Engineer: The target is the flagellar biosynthesis protein FlgN from Paenibacillus: MSMTGMIEILQQQLNLYERLLVCEEEKKPLILANEVVKLNVLTQKEKLLTAQADELETNRLLMTARHFKELGFRNRSGILSDLIKSVNHPEEKRQLMEMHESLTRVLTRLKQINEENQMLIQQSLDFVNFSISLMVEDPNEDVTYQHPMSTNYGNKRNWYDSRA

The starting minibinder is: MIFEKLYRILKAQFAIFKMIHKLQERAPSPPPPPGSPEVEELFEEVAEENDEFWDEFEEEEIE

Backbone model:
């Protein structure tokens, strides 16, 4: 059984996930600089990339199912590591293992960058919430909120419990 | 369609950032609308969906 078609699909997936990763990495400076229009451009690129990624994943799962059917198995998962365990040809097995390692590395990095971008958006939201609270602060409270980008200053009274 | 779910999350993250930007532009005048708690709730929903997506994704794709 030849794994040439599977390896080709995995290579196309790797290339596509690397392009997604670049998009997500480029978002960080744009979020910090508040570049809404440029962020929209990146998000539109991701629409195309994710659509293509779904097509490749569907094809990978179909080829995986065909492979196990030819081996006499039914209802096997689409897990790549299980496919690799079933491959006997030494060079094909080596290539599949190398592709699996590369895909794992890129997808793990993509998750990490996406989570970092989510945190940056949270920080922007926290800053807006802090700014709004300053505009509607109760006149009977003379204690200002802690600045969102600074640590607490020493032992000023009422910083921990500001109930009047 | 696993990457369609990813795109919906990415699109939602951008939409929230855009809402935050609009709040920043309008805060001084006229009097700000009550919009920040609504945006905060939406962000929390998207963050939870993002966490769930990556948990499922790791089981299916990163293995």
């Amino acid at each position: 059984m030849s794994m040439t078609g599977m390896i080709e699909i995995l290579q196309q997936q790797l290339n596509l996930y690397e392009r997604l990763l670049v998009c997500e990495e480029e978002k960080k400076p744009l979020i910090l600089a508040n570049e809404v229009v440029k962020l929209n451009v990146l998000t539109q690129k991701e629409k195309l990339l994710t659509a293509q990624a779904d097509e490749l994943e569907t094809n990978r799962l179909l080829m995986t199912a065909r492979h196990f059917k030819e081996l006499g198995f039914r209802n096997r998962s689409g897990i790549l590591s299980d496919l690799i365990k079933s491959v006997n040809h030494p060079e094909e097995k080596r290539q599949l293992m190398e592709m699996h390692e590369s895909l794992t590395r890129v997808l793990t990095r993509l998750k990490q960058i996406n989570e970092e971008n989510q945190m940056l958006i949270q920080q922007s939201l926290d800053f807006v919430n802090f700014s709004i609270s300053l505009m509607v602060e109760d006149p009977n409270e003379d204690v200002t909120y802690q600045h969102p980008m600074s640590t607490n200053y020493g032992n000023k009274r009422n910083w921990y419990d500001s109930r009047a | 369609m696993i990457f369609e779910k990813l795109y919906r999350i990415l699109k939602a993250q951008f939409a929230i950032f855009k809402m935050i930007h609009k709040l920043q532009e309008r805060a001084p005048s006229p009097p700000p609308p009550p919009g920040s708690p609504e945006v905060e709730e939406l962000f929390e929903e998207v963050a939870e969906e993002n966490d769930e997506f990556w948990d499922e994704f790791e089981e299916e794709e990163i293995e």

Analyst: Every structure and every effect on binding here is a computed prediction, not a measurement.

Engineer: What does L10E+H21R+N50Y+I62F in the binder do to complex formation?

Analyst: It is predicted to be strongly disfavoured, with no reliable pose. In the parent sequence, L10 packs on target E46, H21 hydrogen-bonds to target N34, N50 to target N114 and Q118, and I62 rests on target T104 and L107. Glutamate beside E46 may be repelled, but no replacement is isolated.

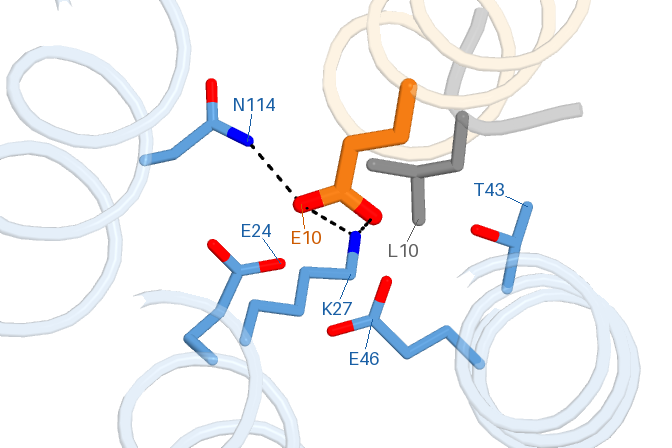
L10E near target E24, K27 and E46, with the old side chain gray, the new one orange and target residues blue. These views use one predicted model apiece and draw its polar contacts as dashes; the description keeps to bonds found in a majority of the models.

Engineer: Would I regret ordering L10R+A27G+E40Q?

Analyst: Probably; predicted binding gets much worse, and placement becomes uncertain. The round alters L10's packing on target E46, A27's on target M135 and E40's hydrogen bond to target N129. Both charges tried at binder position 10 accompany large losses, hinting that it prefers a nonpolar residue.

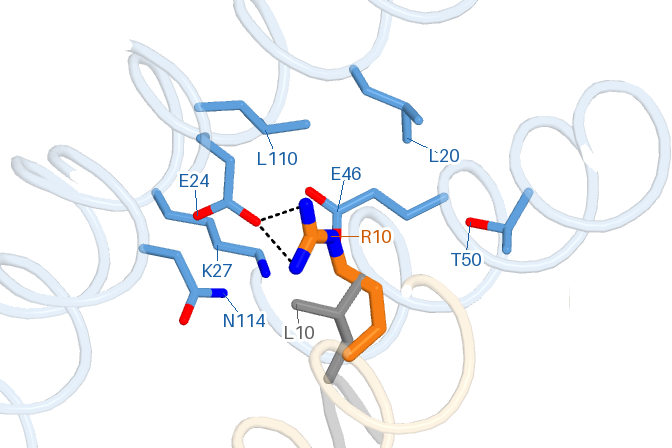
L10R near target E24, K27 and E46.

Engineer: Is Y7R+Q24L+E61K an upgrade or a downgrade?

Analyst: A large predicted downgrade. Binder Y7 lies across target T43, E46, K47 and T50, whereas arginine keeps only K47, another positive residue. Binder L24 still meets target V128, K61 finds no steady partner, and the pose shifts. Losing the ring's broad face plausibly contributes.

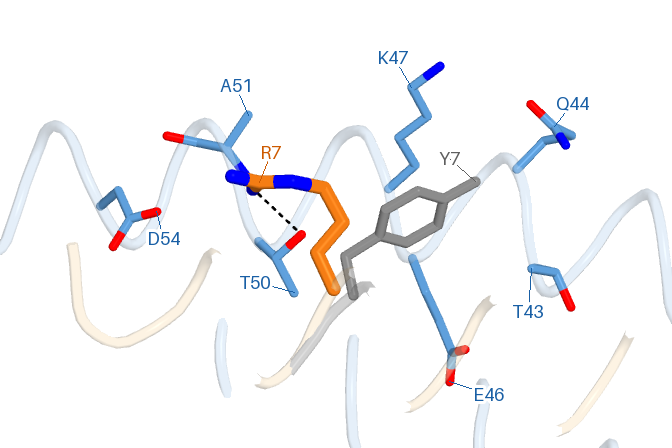
Y7R beside target T43, E46, K47 and T50.

Engineer: Is Y7F+I20L+F43I+F57L stronger or weaker than the parent sequence?

Analyst: Weaker, as modelled. Binder F7 and L57 keep the old contacts, and L20 adds target V128. On the second helix, however, I43 retains target I121 and L125 but loses Q118 and Q122, perhaps because isoleucine covers less surface than phenylalanine.

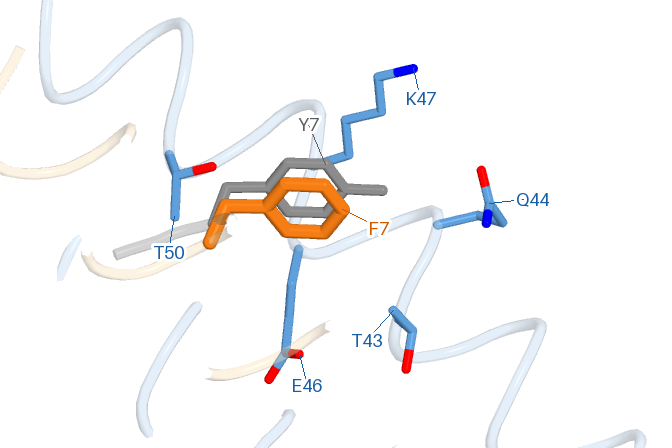
Y7F beside target T43, E46, K47 and T50.

Engineer: How does F3K+Y7A+I20V+E40R affect complex formation?

Analyst: It is predicted to be heavily disfavoured, without a dependable pose. The binder's first helix loses the F3 ring from target Y17, T50, A53 and D54, along with the neighbouring Y7 ring. That seems costly, though I20 and E40, both against target L125, change too.

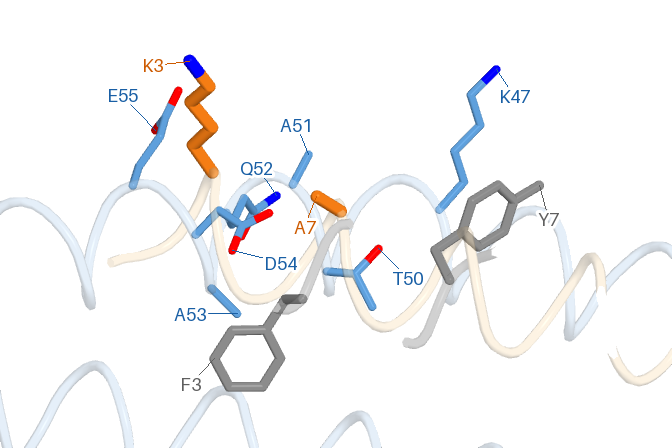
F3K+Y7A overlaid on the parent's pose, near target K47, T50 and D54.

Engineer: Is F17W+E40K+A47D an order I'd regret?

Analyst: Probably; expected binding falls sharply. Tryptophan keeps F17's contacts with target I31, N34, V36 and L39 but loses I121, and the pose moves, suggesting a poor fit for the larger ring. Binder K40 gives up the hydrogen bond to target N129, while D47, like alanine, only grazes target Q118.

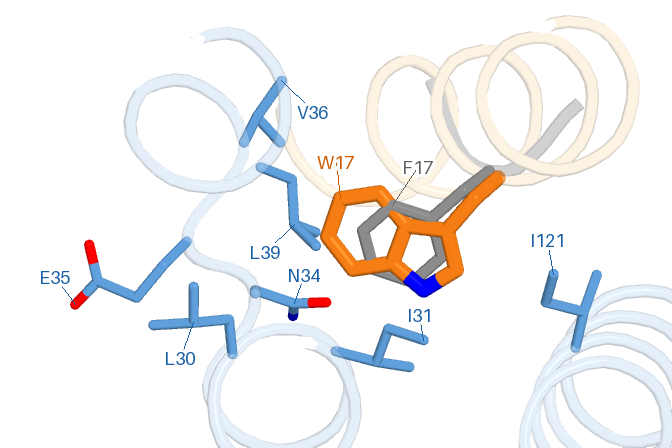
F17W among target I31, V36, L39 and I121.

Engineer: Upgrade or downgrade for Y7W+Q13R+E61L?

Analyst: Neither; a predicted sideways move. Binder W7 still covers target T43, K47 and T50, and R13 preserves glutamine's hydrogen bonds to target N114 and Q118. L61 removes a negative charge near target E57 but makes only glancing contacts. The parent sequence stays.

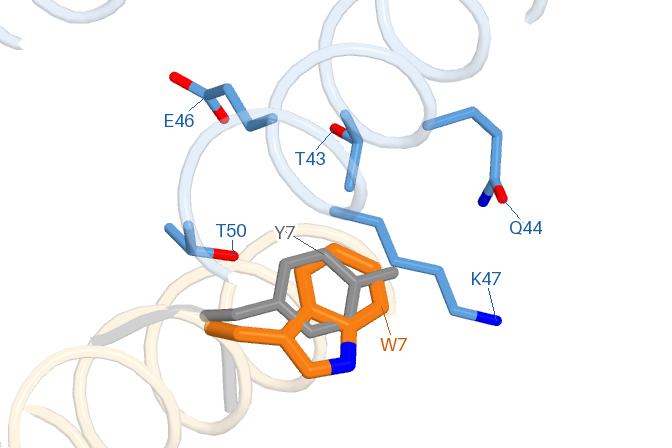
Y7W beside target T43, K47 and T50.

Engineer: Does I20M+F43H+A47Y bind more strongly or more weakly?

Analyst: Much more weakly, by prediction. Binder M20 reaches target V128, Y47 packs on target Q118, and H43 hydrogen-bonds to target Q118 and Q122. Yet H43 loses target I121, and binder N50 loses its bond to Q118. The new polar contacts may not repay the lost hydrophobic packing.

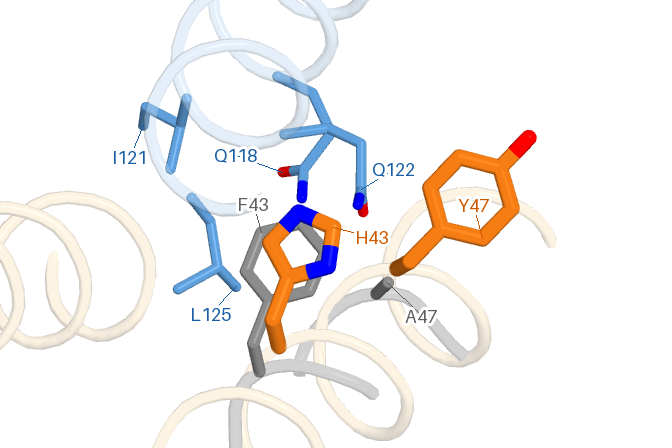
F43H+A47Y against target Q118, I121, Q122 and L125.

Engineer: What happens to complex formation with F3W+F14Y+E61L?

Analyst: It is predicted to be essentially unaffected. Binder W3 extends to target L20, L107 and L110, and Y14 adds target T43 to V36, L39 and N40. L61 again sits loosely. Both aromatic sites appear to tolerate these larger rings, but nothing carries forward.

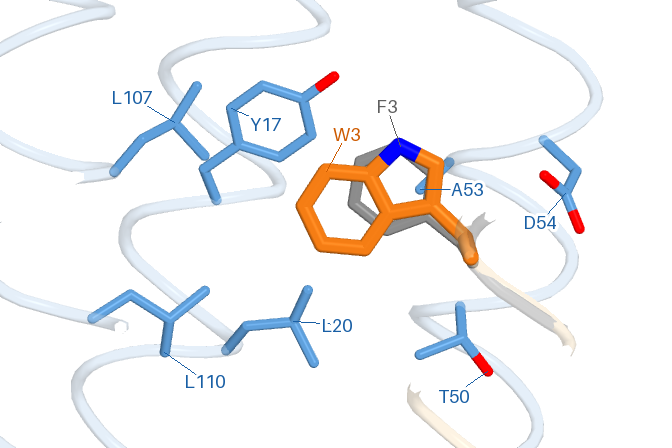
W3 from F3W among target Y17, L20, L107 and L110.

Engineer: Would I be sorry to order F3Y+F14L+I20F?

Analyst: Probably; modelled binding is far worse, with no trustworthy pose. Binder position 3 gains a hydroxyl, position 14 loses its ring against target V36 and L39, and position 20 becomes bulkier against target S124 and L125. Any of these could disturb the first helix.

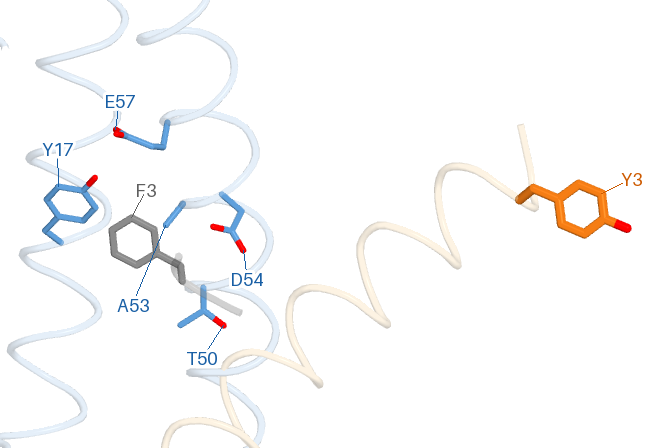
F3Y overlaid on the parent's pose, near target Y17, T50 and D54.

Engineer: Is Y7E+K11D+F17L+F43H a step up or down?

Analyst: A long step down in the predictions, which cannot place it confidently. Binder K11 only brushes target T43, but Y7, F17 and F43 all pack broadly. Changing those together probably weakens both helices' grip, and E7 would put an acid near target E46.

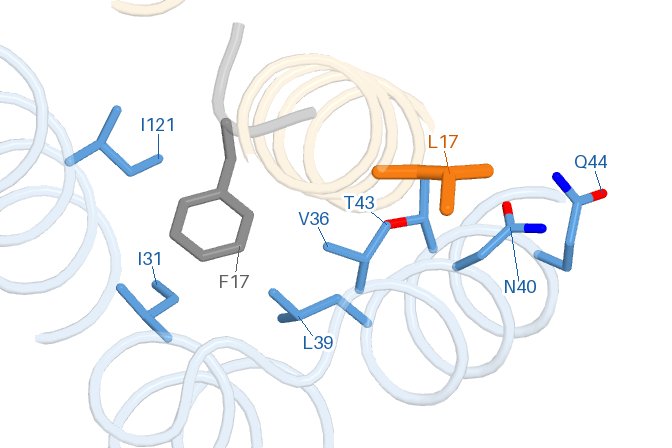
F17L overlaid on the parent's pose, near target I31, V36 and L39.

Engineer: Is A27P+S36L+E60R stronger or weaker than the parent sequence?

Analyst: Stronger, as predicted, and it becomes the parent sequence. Binder L36 trades serine's hydrogen bond to target N129 for packing on V128, which may suit that hydrophobic stretch. P27 loses target M135 but could stiffen the binder's loop, while R60 just grazes target I79. The credit cannot be divided.

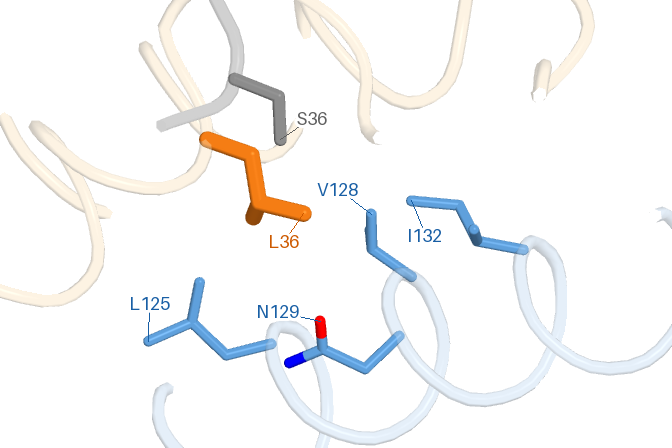
S36L near target L125, V128, N129 and I132.

Engineer: What does Y7K+D51I+E58R do to complex formation?

Analyst: It is predicted to be strongly disfavoured, and no pose is convincing. D51I removes an acid near target E115, but E58R turns a salt-bridge partner of target K111 into a like charge. Binder position 7 also swaps its ring for a positive charge near target K47. Repulsion at either site is plausible.

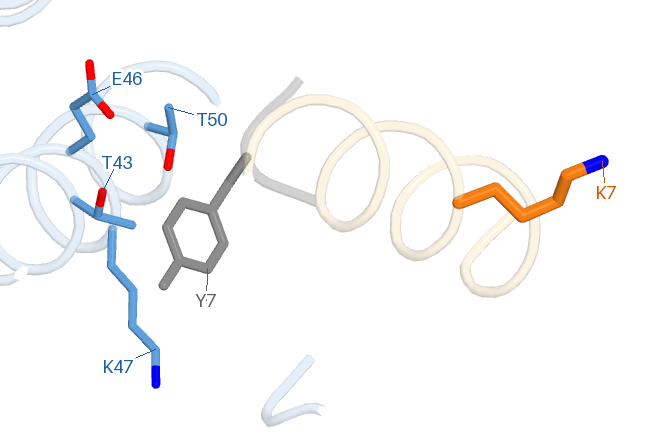
Y7K overlaid on the parent's pose, near target E46, K47 and T50.

Engineer: Would I regret ordering F3I+F14N+E38N+E59K?

Analyst: Probably; predicted binding gets worse. Binder I3 keeps phenylalanine's partners, while N14 hydrogen-bonds to target N40 and T43 but loses V36. Binder positions 38 and 59 contribute little contact before or after. Reduced hydrophobic cover at positions 3 and 14 is a possible cause.

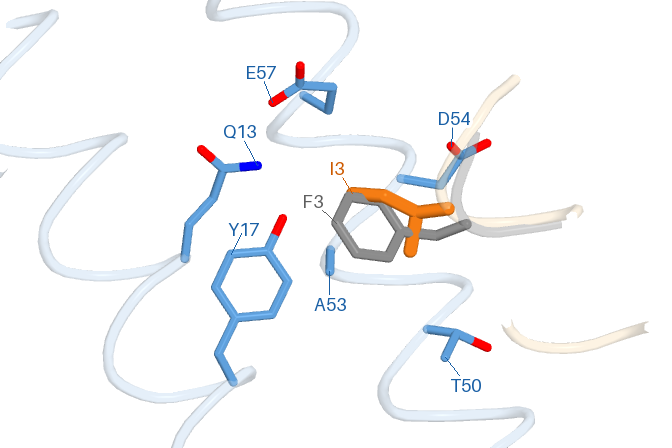
F3I near target Y17, T50, A53 and D54.

Engineer: Is I2L+L6F+E59R+E61F an upgrade or a downgrade?

Analyst: A predicted upgrade, and the new parent sequence. Binder E61 sits near the like charge of target E57 and pairs with target R60; phenylalanine instead packs on both and on target L103 and L107. Binder R60 gains a salt bridge to target E57. L2 keeps its backbone bond to target D54, while F6 and R59 touch the target only lightly. The ring at 61 may fill space that leucine leaves open, though it is never tried alone.

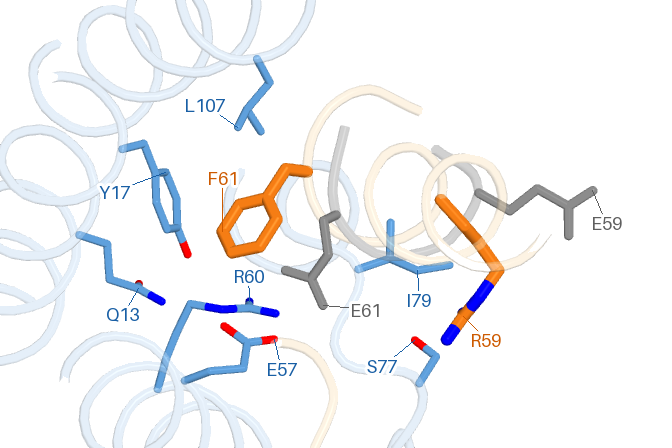
E61F+E59R near target E57, R60, I79 and L107.

Engineer: Stronger or weaker with L23F+P28H+R59A?

Analyst: Neither; it is modelled about on par, so the parent sequence stands. Binder F23 gains target V128, H28 rests on target M135 as proline does, and A59 still skims target I79. The arginine at 59 therefore looks dispensable.

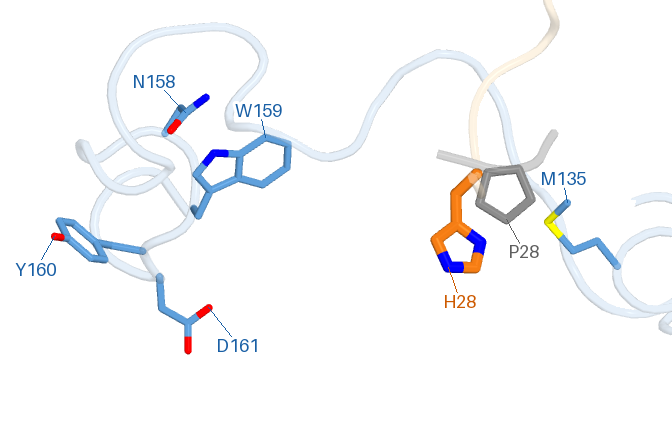
P28H near target M135.

Engineer: How does L10F+I20M+Q24W+S29A change complex formation?

Analyst: It is predicted to be greatly disfavoured. Binder F10 adds target E24 and T50, M20 adds V128, W24 moves from target V128 to F127, and A29 brushes target M135. Meanwhile binder Y7 loses target T43 and E46, so the added bulk may unseat the first helix.

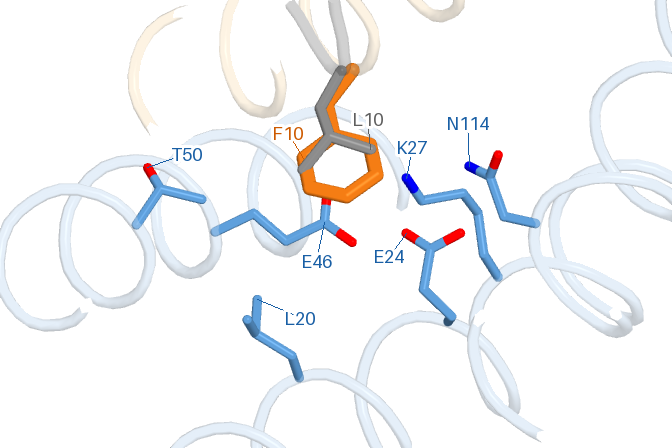
L10F near target E24, E46 and T50.

Engineer: Any regrets if I order I20V+R59K+E63Q?

Analyst: Not really; expected binding is about unchanged, and the parent sequence stays. Binder V20 keeps target S124 and L125, K59 packs on target I79, and Q63 retains the backbone bond to target S81. Valine's tolerance here suggests that the earlier I20V variant suffers from its other replacements.

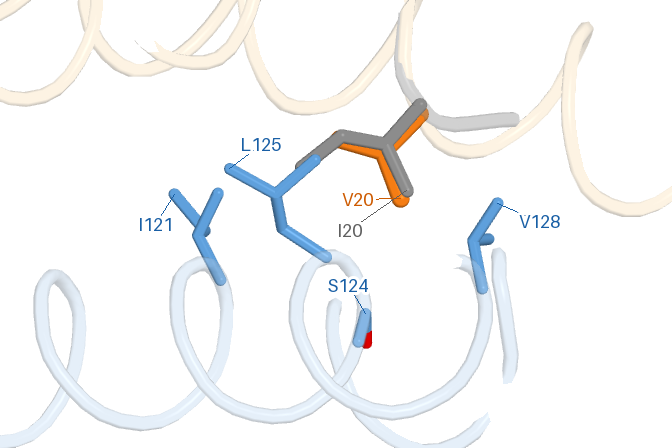
I20V beside target S124 and L125.

Engineer: Upgrade or downgrade for M1Q+E25K+D51E?

Analyst: Neither; a predicted sideways move, so it is not kept. Binder Q1 retains the bond to target D54, which uses the backbone and so probably depends little on the side chain. Position 25 stays out of steady contact, and E51 no longer sits close to target E115.

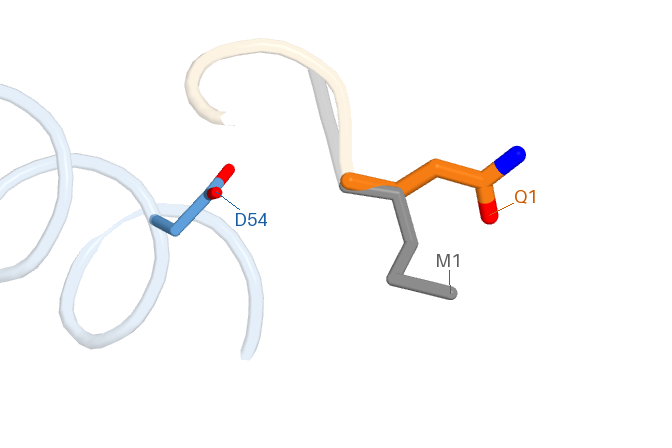
M1Q beside target D54.

Engineer: Which design comes out best overall?

Analyst: The one carrying A27P+S36L+E60R and I2L+L6F+E59R+E61F. It is predicted to bind far better than the start, with a confidently modelled interface: MLFEKFYRILKAQFAIFKMIHKLQERPPSPPPPPGLPEVEELFEEVAEENDEFWDEFERRFIE

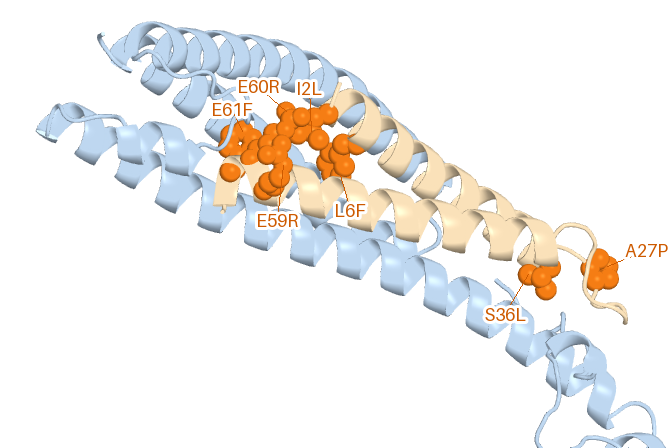
The final complex, with the target pale blue, the binder pale orange and side chains that differ from the start as orange spheres.

Engineer: What does this target want from a binder?

Analyst: The predictions favor aromatic rings along both binder helices: F3 against target Y17 and A53, Y7 across target T43 to T50, F14 and F17 around target V36 and L39, F43 on target I121 and L125, and W54, F57 and F61 toward target L103, L107 and L110. Tryptophan appears tolerated at binder positions 3 and 7, and tyrosine at 14. Modest aliphatic side chains seem to suit positions 10, 20 and 36. The favored designs also keep hydrogen bonds from binder positions 13 and 50 to target N114, from E40 to target N129, and E58's salt bridge with target K111.

Since replacements come in groups, the cautions are inferences: avoid charged or small residues at binder position 7, charge or extra bulk at 10, larger residues at 20, replacing F17 or F43, and reversing the charge at 40 or 58. Extra contacts alone do not reliably improve predicted binding.